# Editing a helical minibinder against a DUF4783 protein

A tyrosine on a β-strand, contacted by a tryptophan, an aspartate and a histidine of the starting binder, distinguishes this site on a DUF4783 domain-containing protein from Bacteroidota. All complexes here are models, and the binding outcomes are predicted from them rather than measured.

Target sequence: MKQLLLFLMVAPTFMAVNTNLAGISKALGDGDATALGNYFDDSVEVAILEQEDFYNKTQAVEKVRAFFQSHQPRSFNQIHKGSSQSSDSQYCIGDLVTADAKYRVYIYMKNVDGKTLIQELRFNKE

Starting binder sequence: SQEMKTLREIIEQIEEMFEQGASKEKIARLARARKDFLSRFPEALQLANQIIDIAENGGSQEQALEKLHQLWDAAHEARRELHRQQ

Folding the sequences together gives this model.
Amino acid sequence: MKQLLLFLMVAPTFMAVNTNLAGISKALGDGDATALGNYFDDSVEVAILEQEDFYNKTQAVEKVRAFFQSHQPRSFNQIHKGSSQSSDSQYCIGDLVTADAKYRVYIYMKNVDGKTLIQELRFNKE
Amino acid sequence: SQEMKTLREIIEQIEEMFEQGASKEKIARLARARKDFLSRFPEALQLANQIIDIAENGGSQEQALEKLHQLWDAAHEARRELHRQQ
Repeated sequence: MKQLLLFLMVAPTFMAVNTNLAGISKALGDGDATALGNYFDDSVEVAILEQEDFYNKTQAVEKVRAFFQSHQPRSFNQIHKGSSQSSDSQYCIGDLVTADAKYRVYIYMKNVDGKTLIQELRFNKE
Repeated sequence: SQEMKTLREIIEQIEEMFEQGASKEKIARLARARKDFLSRFPEALQLANQIIDIAENGGSQEQALEKLHQLWDAAHEARRELHRQQ
């Protein structure tokens, strides 16, 4: 009985963390800028190749949508990831395979009012 | 923007050191490439030196990437603060 209660207290937190990055990875691989936008903070630094700025969520979605339209994604593979309780942040670095090229993607996420949201997103051509 | 270019270079050098092995020349390139970035705050220099020490002493890529994450945290906060001032 004591072991069952400990298992129940741990499982929900573990699943929530996996769901966020899994959802981001699926949205990237599907080229679904709208779905990806569900993980954006209100202000996101977006860098596509040599063009970078801070955008609100709607602007960030449209920037990424235009990129996906020009470079249709086929798959996304996570290469490095990490999380930090002290800074309440997470990152993922991965490869986005598109119709024309492969791009290294840099994703930085922060806990904002109990939600893990993207605050920095960068696409660099490999 | 210079901070993020430097961070990308650090990530690339970490990957290279653990794929091809750490050498004094690869380590020196890492230190030189980050000189201007690292002079801007003392925590960045300490973290970069810790990354180098991990690579030199047979530490894991995961340990080096943990220190990189701390450096990314600092660079990220600096860029957002600069943006708020505009």

That tyrosine, target Y108, shares a patch with Y91, I93 and Y106, flanked by polar and charged residues. The 86-residue binder meets it with helices 1 and 4. Each candidate is made from and compared with the working design, the best so far. All edits are in the binder.

## E15→F

E15 in helix 1 hydrogen-bonds to target H80 and forms a salt bridge with target R104. With phenylalanine, predicted affinity increases greatly, and the edit is kept. F15 rests against target Y91 and I93, while binder E12 gains contacts with target Y106 and R122. Covering nonpolar surface probably outweighs the lost polar pairings.

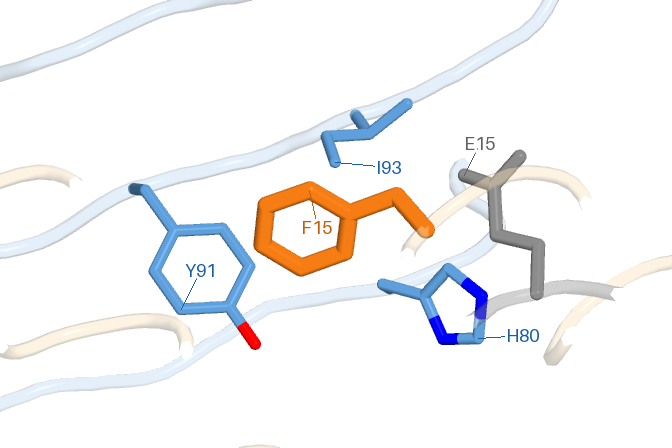
E15→F, with the old binder superposed on the new pose, shows the old side chain in gray, the new in orange, and target H80, Y91 and I93 in blue. Dashes in these pictures mark polar contacts in a single prediction; the text goes by what most predictions agree on, which may be fewer bonds.

## E12→G

E12 in helix 1 lies against target Y106, pairs with R122 and hydrogen-bonds to N124. Glycine is predicted to weaken binding sharply. It only grazes Y106, and its flexibility may also destabilize the helix.

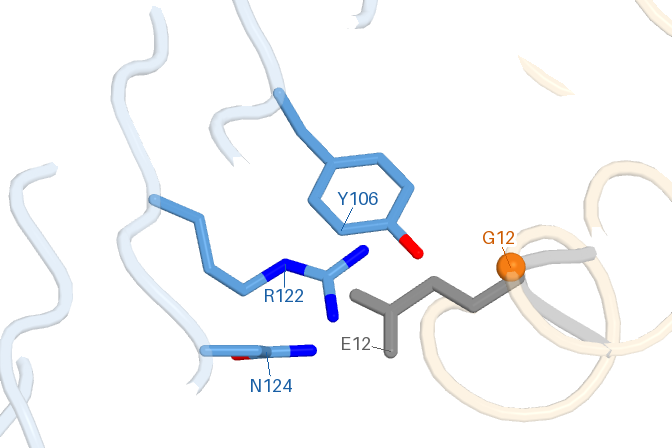
E12→G beside target Y106, R122 and N124.

## R80→T

R80 in helix 4 contacts target F54, Q119 and the backbone of S43. Predicted affinity is about unchanged, and the edit is not kept. T80 makes no lasting contact, suggesting that these interactions contribute little on balance.

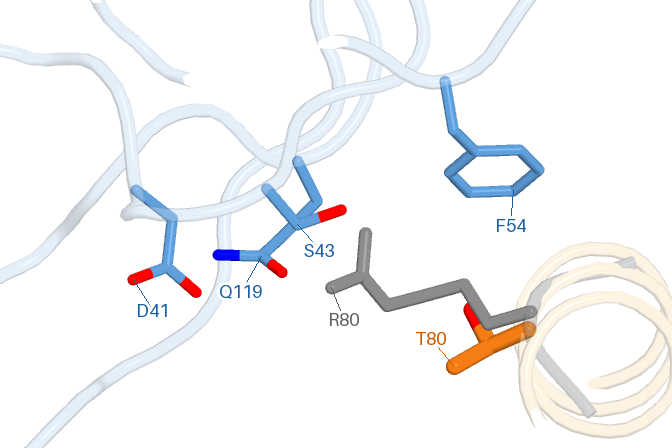
R80→T with target D41, S43, F54 and Q119.

## E12→W + F18→Q + Q61→H + H76→F

E12 engages target Y106, R122 and N124, while binder F18 and Q61 brush target H80. H76 in helix 4 touches target Y108 and hydrogen-bonds to Q119 and E120. This candidate is a much poorer predicted binder. The pose shifts, and W12 and F76 still meet the target but without the former polar bonds. That loss may matter, although no edit is isolated.

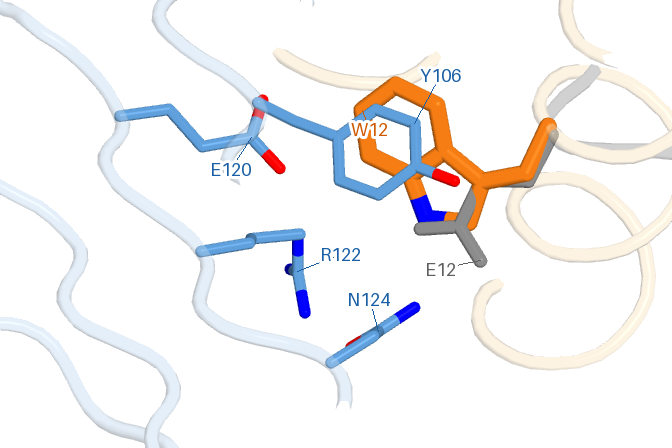
E12→W near target Y106, E120, R122 and N124.

## A78→L

A78 in helix 4 has no persistent target contact. Leucine is expected to enhance affinity and joins the working design. It also stays clear of the target, so contacts do not explain the gain; better packing within the binder is one possibility.

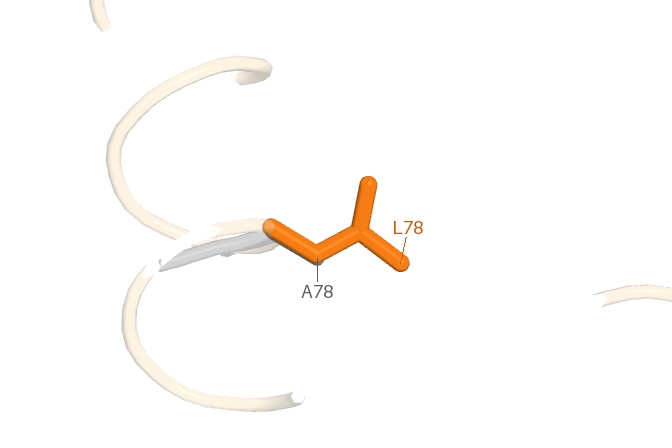
A78→L, with no target residue close enough to draw.

## L65→H

L65 in helix 4 lightly touches target H80 and Y91. The candidate is predicted to bind worse. H65 holds no contact, the pose moves, and binder E12 separates from target Y106 and N124. The more polar side chain may disturb how the helices are seated.

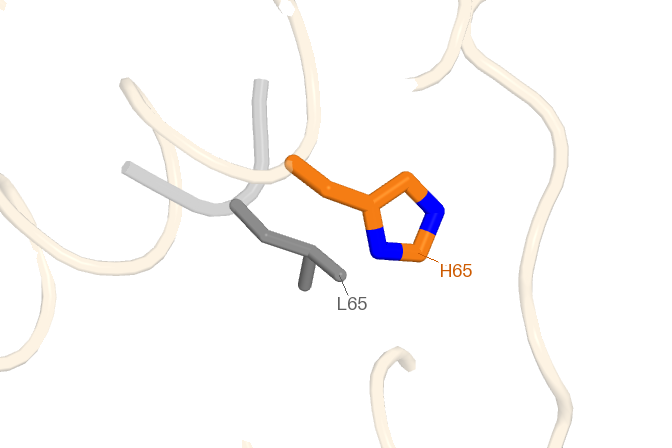
L65→H, with the old binder superposed on the new pose.

## E3→N

E3, early in helix 1, has no target partner. Predicted binding stays about the same, and E3 is retained. Asparagine finds no partner either.

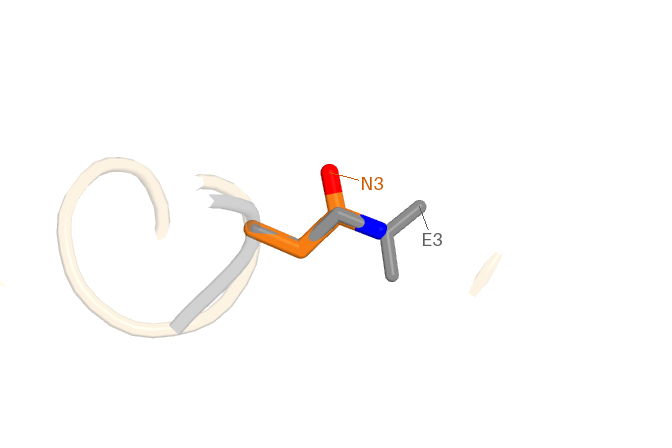
E3→N, with no target residue nearby.

## E12→N + F15→H + F18→L + E77→G

In helix 1, E12 contacts target Y106 and N124, F15 covers target Y91 and I93, and F18 grazes target H80. E77 in helix 4 pairs with target K110. Predicted affinity decreases steeply. H15 trades Y91 for H80, and the links to N124 and K110 disappear. Several losses probably add up, but their shares are unknown.

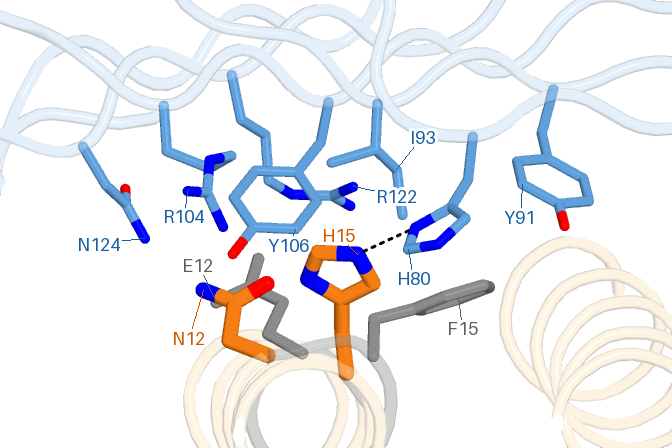
F15→H + E12→N with target H80, Y91, I93 and Y106.

## R29→E

R29 lies in helix 2, off the interface. Reversing its charge leaves predicted affinity essentially level, so the working design stands. E29 likewise makes no stable target contact.

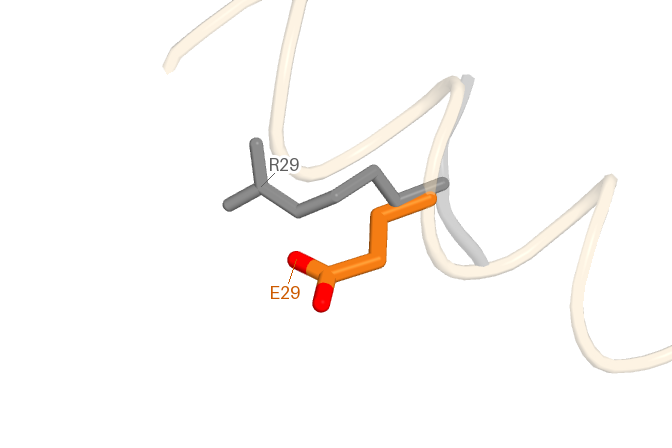
R29→E, with no target residue in range.

## F15→E + L45→G + A55→I + L78→A

Of these residues, only F15 touches the target, at Y91 and I93; L45 and A55 belong to helix 3. The combination is expected to reduce affinity. E15 returns to target H80 and R104. Undoing both earlier gains plausibly explains the decline, leaving the helix 3 edits unresolved.

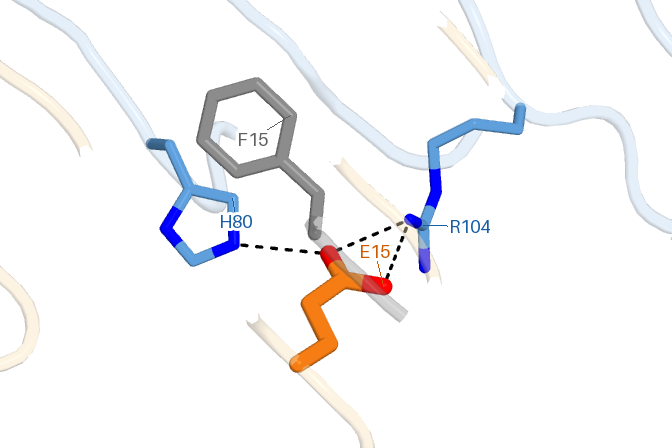
F15→E near target H80 and R104, with the old binder superposed on the new pose.

## R8→K + H69→I + W72→L + H83→F

R8 in helix 1 pairs with target E52. Along helix 4, H69 contacts target S83, S84, S89 and Y91, W72 spans the tyrosine patch, and H83 meets target F54. The candidate is a comparable predicted binder and is not adopted. K8 preserves the salt bridge, I69 and F83 keep similar neighbors, and L72 reaches only target Y108. In the shifted pose, helix 1 covers more of the patch, perhaps compensating for the smaller side chain.

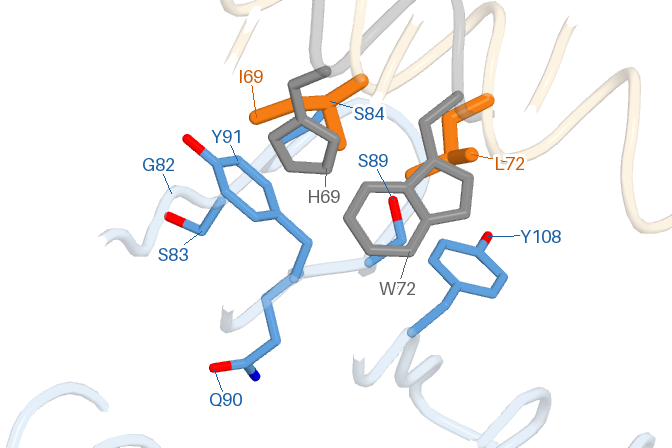
H69→I + W72→L with target G82, S83, S84, Y91 and Y108.

## R8→A

Besides pairing with target E52, R8 lies against target R122 despite their like charges. Alanine is predicted to bind far worse. The salt bridge vanishes, and binder E12 and F15 lose target Y106 and Y91, respectively. A long, positive side chain apparently helps hold helix 1 in place.

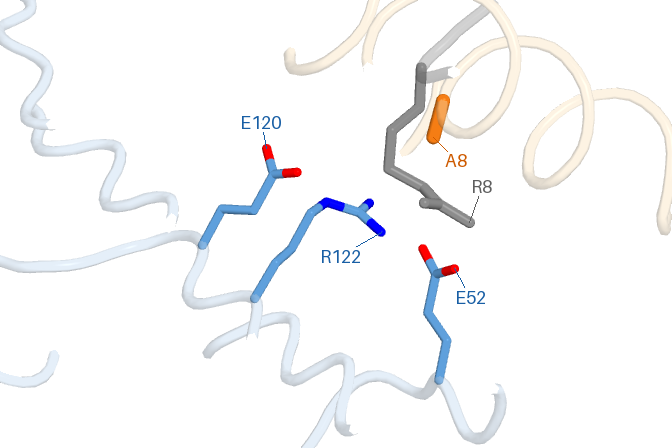
R8→A beside target E52, E120 and R122.

## R79→E

R79 in helix 4 forms a salt bridge with target E45, close to target R122. Predicted affinity decreases with the edit. E79 touches target F54 but sits near the acidic E45 and E52, which probably repel it.

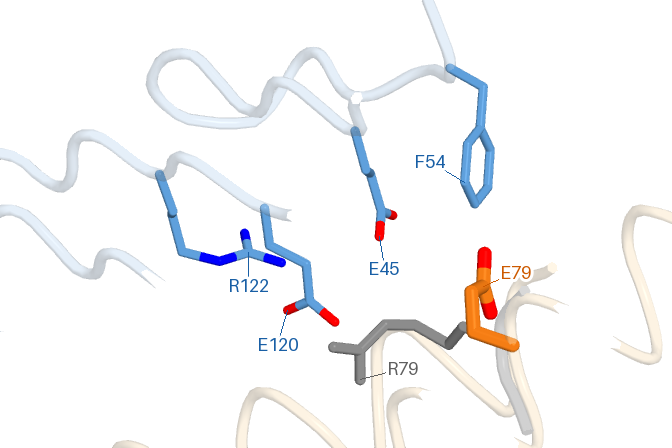
R79→E with target E45, F54, E120 and R122.

## K5→Y + R8→E + E16→D + D73→P

K5 has no regular partner, R8 pairs with target E52, and E16 skims target R104 and Y106. D73 in helix 4 hydrogen-bonds to target S87, S89 and Y108. Together the edits are predicted to weaken binding severely. No reliable pose emerges, so new contacts cannot be assigned. Charge reversal at position 8 and a helix-breaking proline are plausible causes.

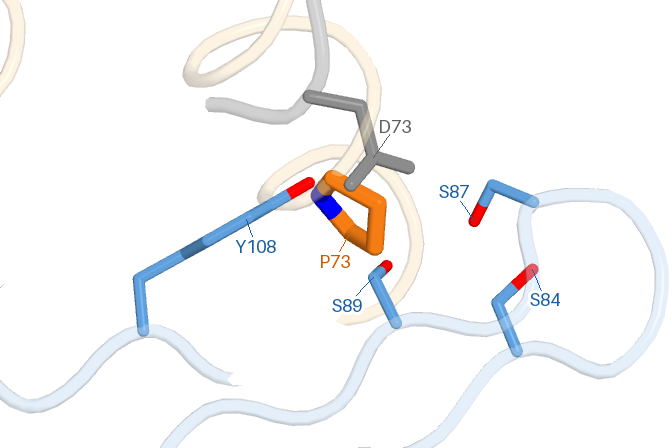
D73→P, superposed on the earlier design's pose, near target S84, S87, S89 and Y108.

## Q2→E + R29→E + L30→F + A74→L

None of these residues, spread over helices 1, 2 and 4, consistently touches the target. The candidate is a better predicted binder, and all four edits are carried forward. The replacements also lack target contacts, but binder E16 gains a salt bridge with target R104. The benefit seems indirect and cannot be assigned to one edit; R29→E alone makes little difference.

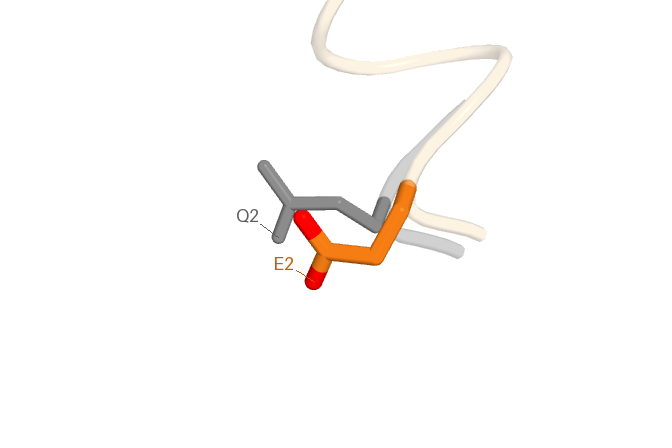
Q2→E, with no target residue near enough to show.

## E16→D

E16 in helix 1 now pairs with target R104. Shortening it has little effect on predicted affinity, and glutamate stays. D16 keeps the salt bridge and adds a hydrogen bond to target Y106, so either acid appears adequate.

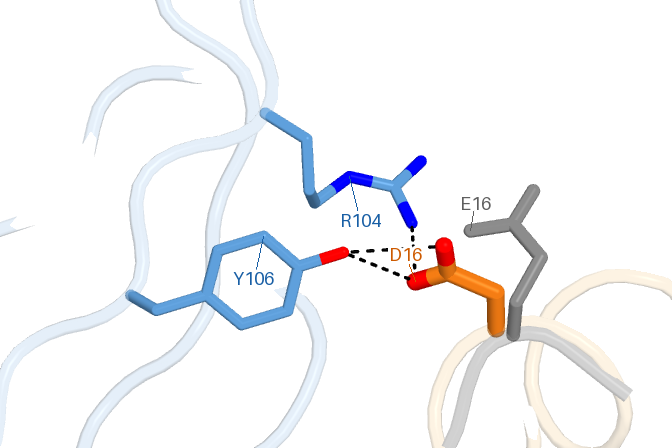
E16→D beside target R104 and Y106.

## D73→V

D73 hydrogen-bonds to target S87, S89 and Y108. The valine candidate is predicted to bind about equally well and is not retained. V73 leans on Y108, and binder H69 and H76 pick up contacts, possibly offsetting the lost bonds.

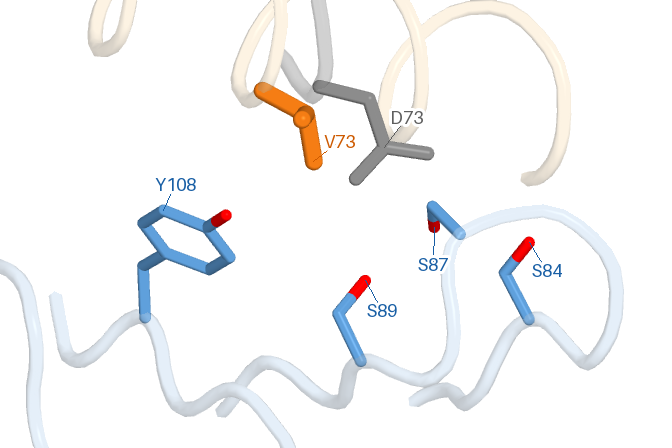
D73→V with target S84, S87, S89 and Y108.

## W72→I

W72 in helix 4 contacts target Y91, I93, Y106, I107 and Y108, and hydrogen-bonds to E120. Isoleucine is expected to reduce affinity. It reaches only Y91 and Y108, and binder F15 loses Y91. The branched side chain is probably too small for this patch, and it cannot donate the hydrogen bond.

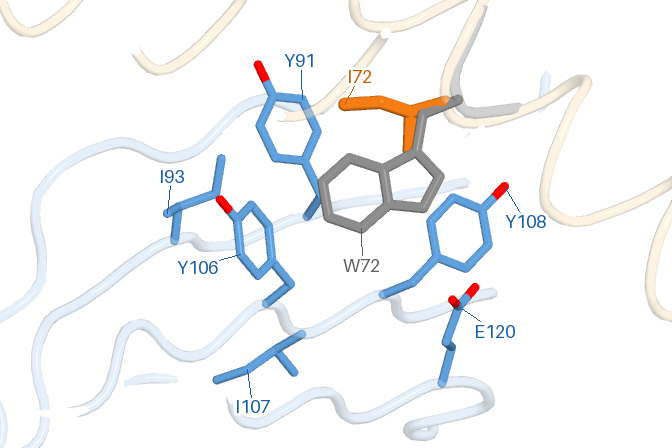
W72→I among target Y91, I93, Y106, I107, Y108 and E120.

## W72→F

The same tryptophan, bridging the tyrosine patch and target E120, becomes phenylalanine. This candidate is a poorer predicted binder. F72 touches only target Y106, and binder F15 again loses target Y91. Aromatic character alone seems insufficient without the indole's reach and NH group.

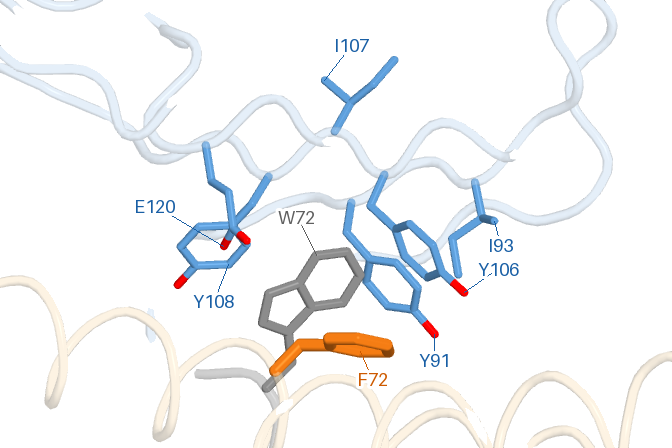
W72→F among target Y91, I93, Y106, I107, Y108 and E120.

## The final design and what the predictions favor

The best design carries Q2→E + E15→F + R29→E + L30→F + A74→L + A78→L. It is predicted to bind far better than the start, with a confidently modeled interface.

Final binder sequence: SEEMKTLREIIEQIFEMFEQGASKEKIAEFARARKDFLSRFPEALQLANQIIDIAENGGSQEQALEKLHQLWDLAHELRRELHRQQ

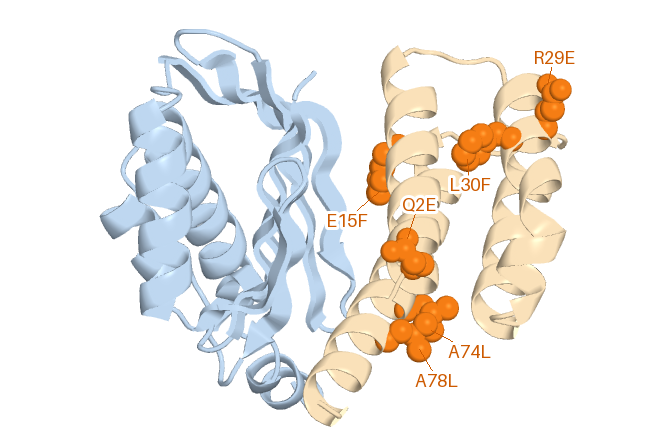
The final complex shows the target in pale blue, the binder in pale orange, and side chains that differ from the start as orange spheres.

The predictions favor large aromatic side chains, binder F15 and W72, over the target patch of Y91, I93, Y106 and Y108. Around it they favor complementary charges: a long basic residue at binder position 8 for target E52, arginine at 79 for target E45, and glutamate at 12 for target R122 and N124. Either acid serves at 16, while 73 tolerates valine and 80 threonine. Positions without direct contacts also matter, as leucine at 78 illustrates.

They disfavor stripping the side chain at 8 or 12, placing glutamate at 15 or 79, and putting histidine at 65. Shrinking W72 on its own is also unfavorable; a smaller residue is tolerated there only alongside other edits and a shifted pose.